Tuning a minibinder against an anti-sigma factor antagonist

This site on the anti-sigma factor antagonist from Bailinhaonella thermotolerans mixes greasy side chains with charged groups and loop backbone. A binder has to cover the nonpolar surface without stripping water from polar atoms and leaving them unpaired. Ours is a helical minibinder of 82 residues. All structures and binding changes here are computed predictions, not observations.

Target sequence: MDVSVVRRTADSAELRVCGEVDISTAGVLRMRLHREIDGGRRRLVVDFSGVRFCDASGLRVLVATRNRLLRIGGSLRLSGVSDNLRKILRLTGLEGVFPPTPIPVRP

Starting binder: SRRERRKEALEKLLERAAEAAKKGKLSEKEIKKFAKAIAVFLDGMDSEDFLDVLEDFRDEYEDYDDVRSGLRRIFYAALQAD

Each design makes swaps in the template, meaning the best binder so far. Residues belong to the binder unless marked as the target's.

1. We begin with L54A, E55Q and L79K. L54 rests on target I88 and L91, E55 grazes target K87, and L79 nestles among target A56, L59, R60 and L94. In predicted binding, this is a large step backward, with no reliable placement on the target. Burying lysine and shrinking L54 are both plausible causes.

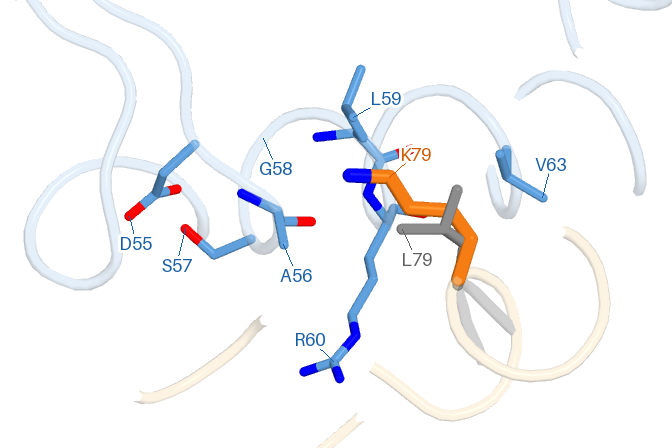
L79K laid onto the template's pose near target A56, L59 and R60, with the old side chain gray, the new orange and the target blue. The close-ups each come from a single predicted structure, whose polar contacts are dashed; a bond that most other predictions lack is treated as absent in the text.

2. E48R, F50L and R58H all lie in helix 3. E48 brushes target N84, F50 covers target I88 and T92, and R58 has no steady partner. This design is predicted to far outperform the template and replaces it. R48 lies against target F53, H58 touches target L91 and hydrogen-bonds to its backbone, and L50 only skims target I88. Elsewhere, E55 forms a salt bridge with target K87, while Y61 leaves target L91. The helix seems to reseat, though no single swap can take the credit.

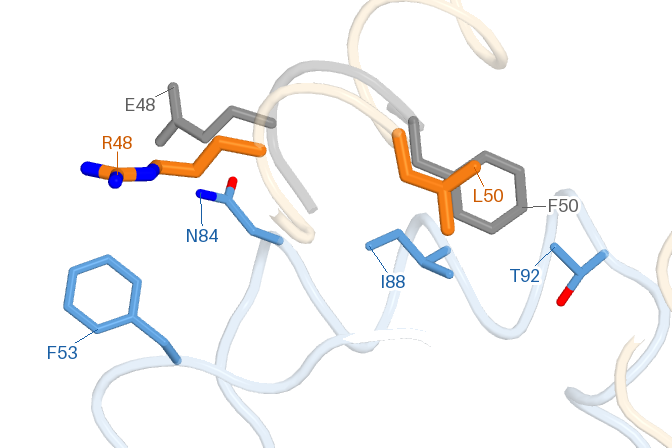
F50L and E48R with target F53, N84, I88 and T92.

3. Next come A39F, L42S and A78D. Both alanines hydrogen-bond through their backbones to target R60, and L42 grazes target A56 and R60. Introducing these swaps sharply decreases predicted affinity, leaving no credible complex. Added bulk or polarity may disturb the helices around that arginine.

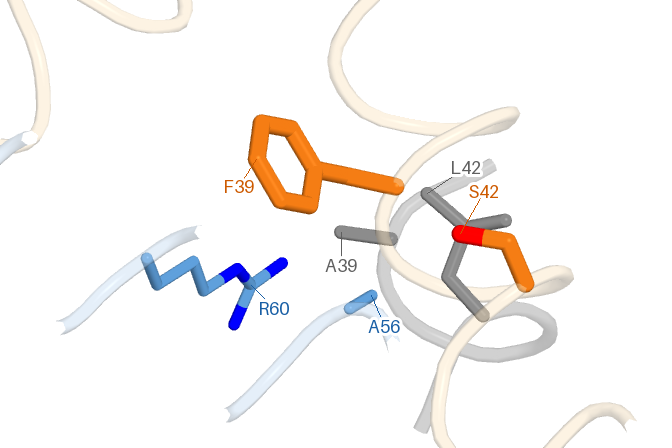
A39F and L42S with target A56 and R60.

4. This design combines L54T, R72H and Y76W. L54 covers target I88, L91 and T92; R72 lies along target L91 to G93; Y76 meets target L94, V97 and the T92 backbone. The set is computed to be unfavorable for binding. W76 reaches target V63 and N67 but loses the backbone bond, H72 bonds to target L91's backbone, and T54 keeps only target L91. Weaker engagement around target I88 and T92 probably outweighs the gains.

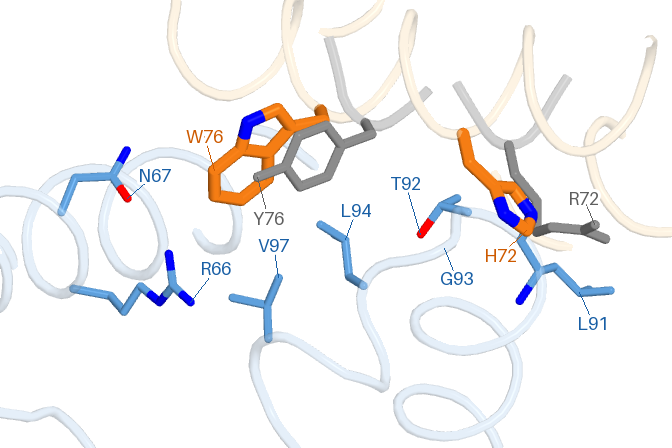
Y76W and R72H with target N67, L91, T92, G93, L94 and V97.

5. D46V alters a loop residue resting on target F53, and A78E one whose backbone bonds to target R60. For modelled binding, this is a major setback, and no dependable pose emerges. An acid near arginine sounds attractive, but position 78 may lack room for it, or the loop may need its aspartate.

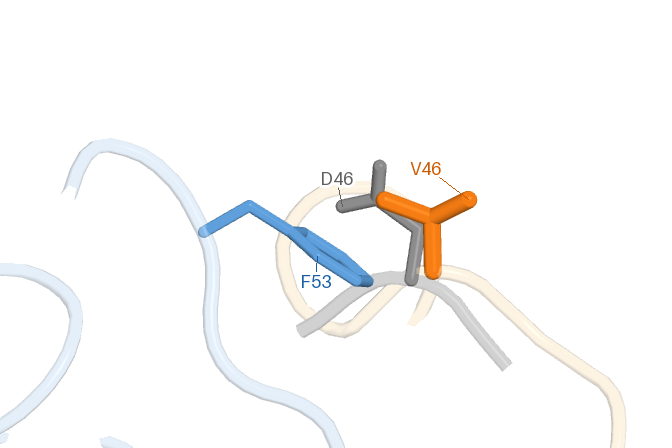
D46V with target F53.

6. R48E and H58R restore the starting residues where the template touches target F53 and L91, respectively. This binder is predicted to underperform the template. E48 finds no steady partner, R58 merely brushes target L91, and S47 and Y76 lose their bonds to the target's backbone. At least one of R48 and H58 therefore seems to contribute to the earlier gain.

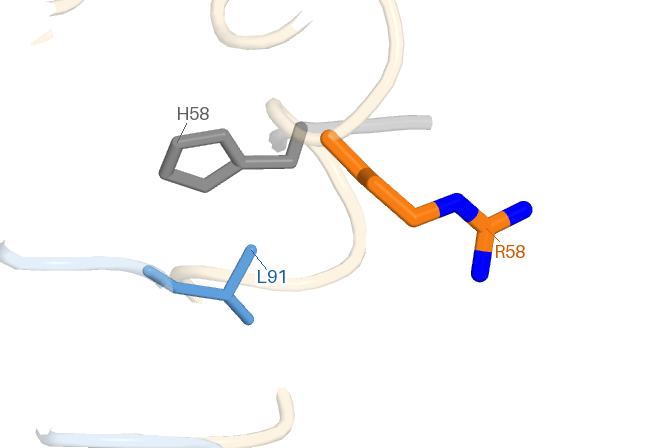
H58R with target L91.

7. S47Y and L54F put rings on helix 3, where S47 bonds to the backbone of target C54 and L54 covers target I88, L91 and T92. Introducing them leaves predicted affinity about unchanged, so the template stays. Y47 meets target F53, N84 and I88, while F54 lets go of that isoleucine. New packing may simply offset lost contacts.

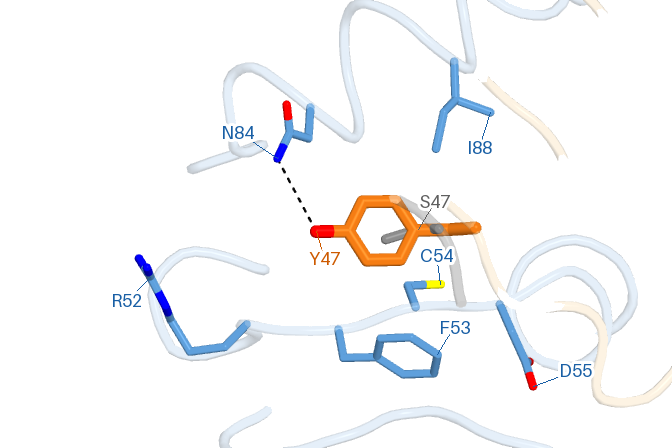
S47Y with target F53, C54, N84 and I88.

8. Now take M45L, S47G and Q80S. M45 skims target D55 and A56, S47 bonds to target C54's backbone, and Q80 hydrogen-bonds to target N67. The combination is favorable for predicted binding and becomes the template. Both hydrogen bonds disappear and the new residues touch only lightly, so the contacts do not explain the gain.

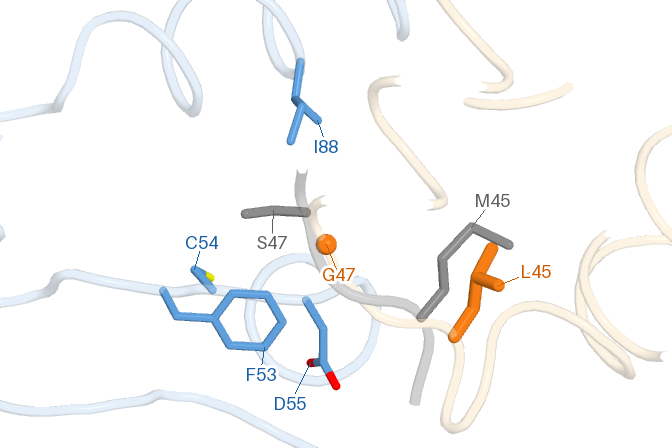
S47G and M45L with target F53, C54, D55 and I88.

9. D82Q neutralizes the last side chain, which has no lasting contact with the target. In predicted binding it is neither a gain nor a loss, and is not kept. Q82 is equally unengaged, presumably sitting in solvent.

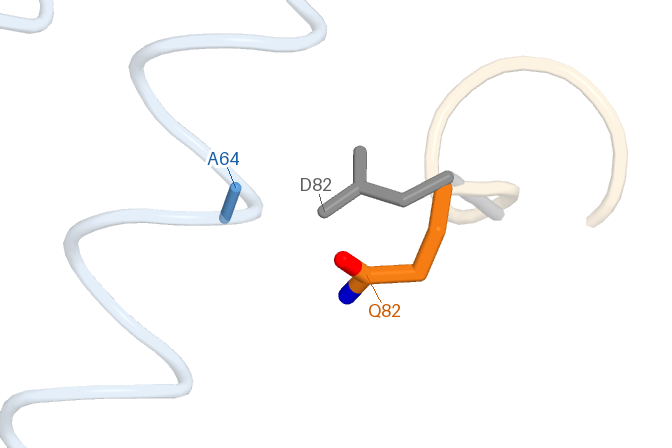
D82Q with target A64.

10. L42T, L51F and F75L span three helices. L42 touches target A56, L51 sits among target N84, K87 and I88, and F75 rests on target T92. The design falls far short of the template in modelled binding. T42 adds hydrogen bonds and L75 keeps its partner, but F51 shifts toward target D55, A56 and L59, and L54 loses target I88 and T92. The larger ring may push helix 3 out of register.

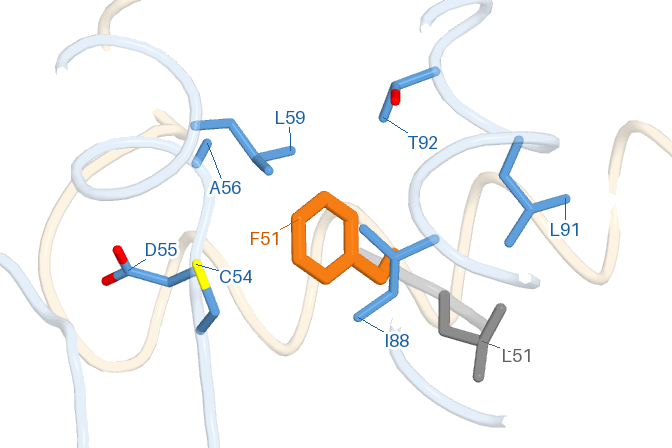
L51F with target D55, A56, L59, I88 and T92.

11. Here the swaps are L42M, E55V and R72M. L42 touches target A56, E55 pairs with target K87, and R72 follows target L91 to G93. Introducing them decreases expected affinity. M42 holds its contact, V55 touches the lysine without pairing its charge, and M72 loses target L91. The missing salt bridge is a likely contributor.

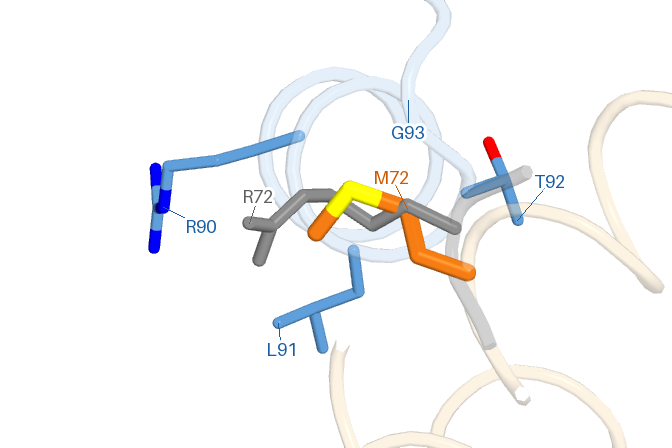
R72M with target R90, L91, T92 and G93.

12. A39L enlarges a helix 2 residue whose backbone bonds to target R60. The swap is predicted to favor binding and joins the template. L39 now leans against that arginine, whose hydrogen bond passes to the A81 backbone, and L79 gains target L94. Leucine probably supports the arginine's aliphatic stem while leaving its charged tip free to bond.

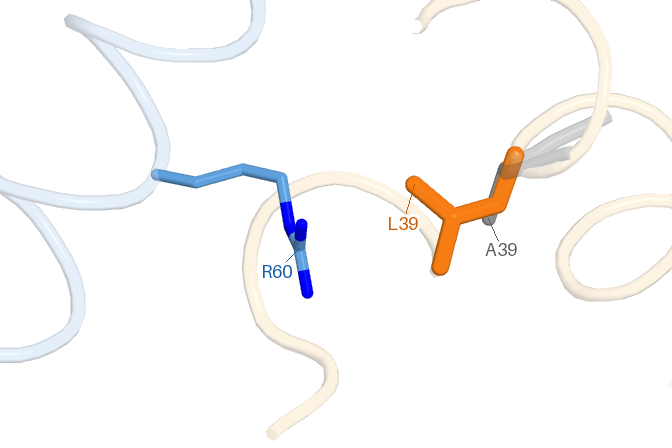
A39L with target R60.

13. L51A, L54P and R72A replace side chains that together cover target N84, K87, I88 and L91 to G93. In computed binding, this is a long step backward, without a convincing docked arrangement. The swaps remove much of the packing surface, and proline probably distorts helix 3 as well.

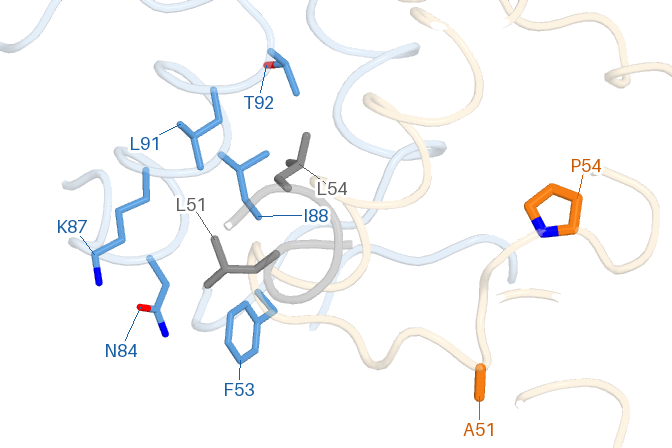
L54P and L51A laid onto the template's pose, with target N84, K87, I88, L91 and T92.

14. Consider L39V, L50E and L51H. L39 leans on target R60, L50 skims target A56, L59 and I88, and L51 meets target N84, K87 and I88. This binder is predicted to underperform the template badly and cannot be placed reliably. Polar groups at 50 and 51 would likely shed water with little compensation.

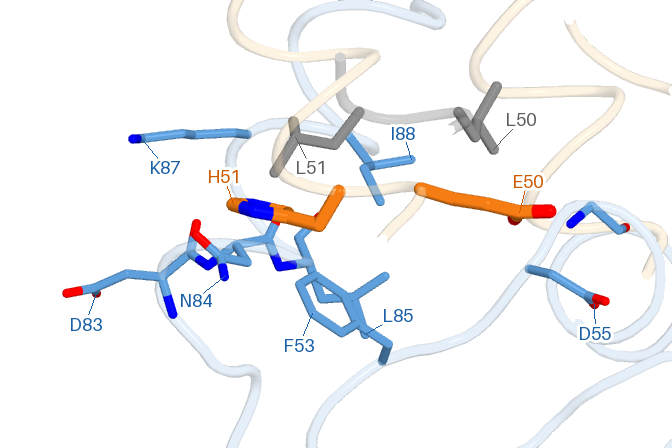
L51H and L50E laid onto the template's pose, with target A56, N84, K87 and I88.

15. H58F exchanges the ring that touches target L91 and bonds to its backbone. Introducing it leaves modelled affinity essentially unchanged, and histidine stays. F58 keeps the packing without the hydrogen bond, suggesting that a ring against this leucine is enough.

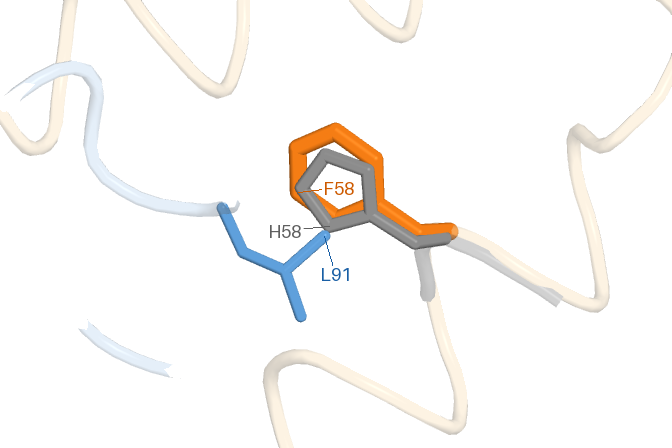
H58F with target L91.

16. G47F, E55Y and H58N run along helix 3. G47 grazes target F53 to D55 and I88, E55 pairs with target K87, and H58 holds target L91. The set is strongly unfavorable for predicted binding. F47 reaches in toward target L59 and L85, Y55 trades the salt bridge for target L91, and N58 hardly reaches that leucine. R48 and Y76 also lose contacts, so the new packing may come at the expense of the overall fit.

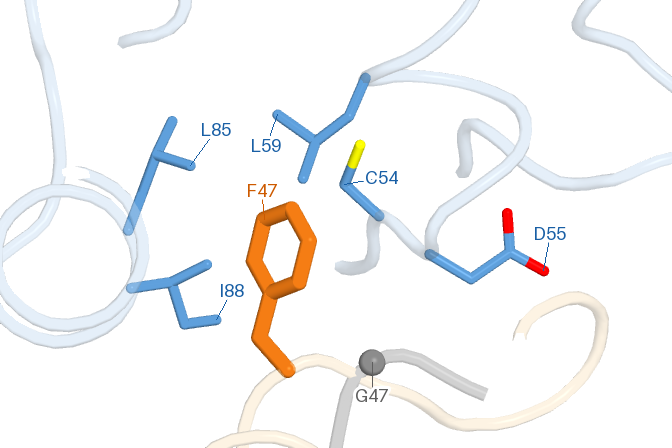
G47F with target C54, D55, L59, L85 and I88.

17. K23S changes a helix 1 residue with no steady partner, and A81M one whose backbone bonds to target R60. Predicted binding neither gains nor loses, and the template stands. M81 keeps the bond, as one might expect of a main-chain interaction.

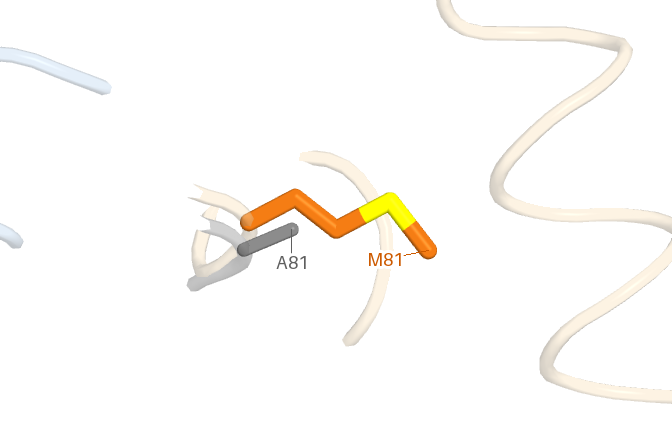
A81M, with no target residue near enough to draw.

18. D43L and E60K each remove an acid. D43 lightly touches target I23, S57 and R60, while E60 makes no lasting contact. This design is predicted to outperform the template and takes its place. L43 only brushes the target and K60 stays unengaged, while A78's backbone gains a bond to target R60 and H58 loses its bond to target L91. These contacts offer no clear explanation.

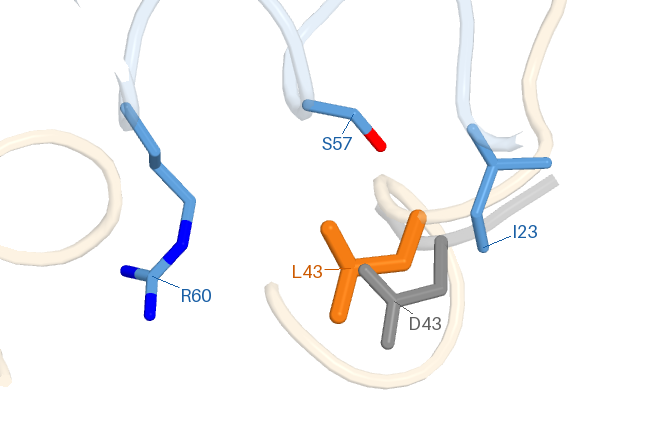
D43L with target I23, S57 and R60.

Design 18 is the best overall, with far better predicted binding than the start. It carries A39L, D43L, M45L, S47G, E48R, F50L, R58H, E60K and Q80S.

Final binder: SRRERRKEALEKLLERAAEAAKKGKLSEKEIKKFAKAILVFLLGLDGRDLLDVLEDFHDKYEDYDDVRSGLRRIFYAALSAD

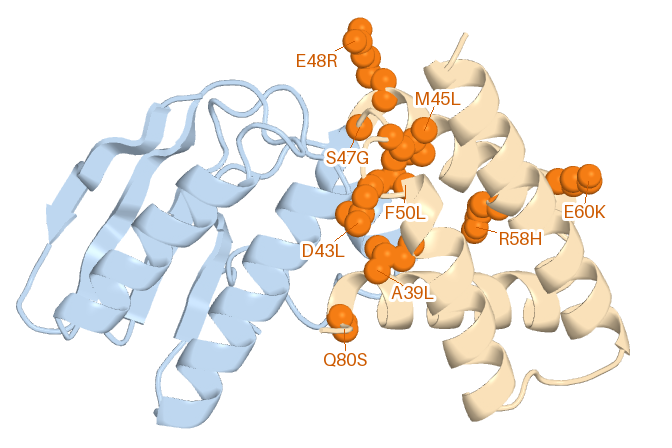
The final complex, with the target pale blue, the binder pale orange and side chains that differ from the start as orange spheres.

The predictions favor a nonpolar core of well-fitted side chains: L51 and L54 around target I88 and L91, L42 and L79 around target A56, and aromatic F75 and Y76 along target T92 to L94, with the long R72 beside them. At the rim they favor leucine at 39 against target R60, with backbone at 78 and 81 accepting that arginine's hydrogen bonds. They also favor arginine at 48 on target F53, an acid at 55 for target K87, and histidine or phenylalanine at 58 on target L91.

Only A39L is isolated as a gain, and most other preferences are inferred from grouped swaps. With that caution, the predictions argue against putting charge into the core or acids at 78, shrinking the central leucines, placing proline in helix 3, and adding bulky rings that win new contacts by displacing established ones.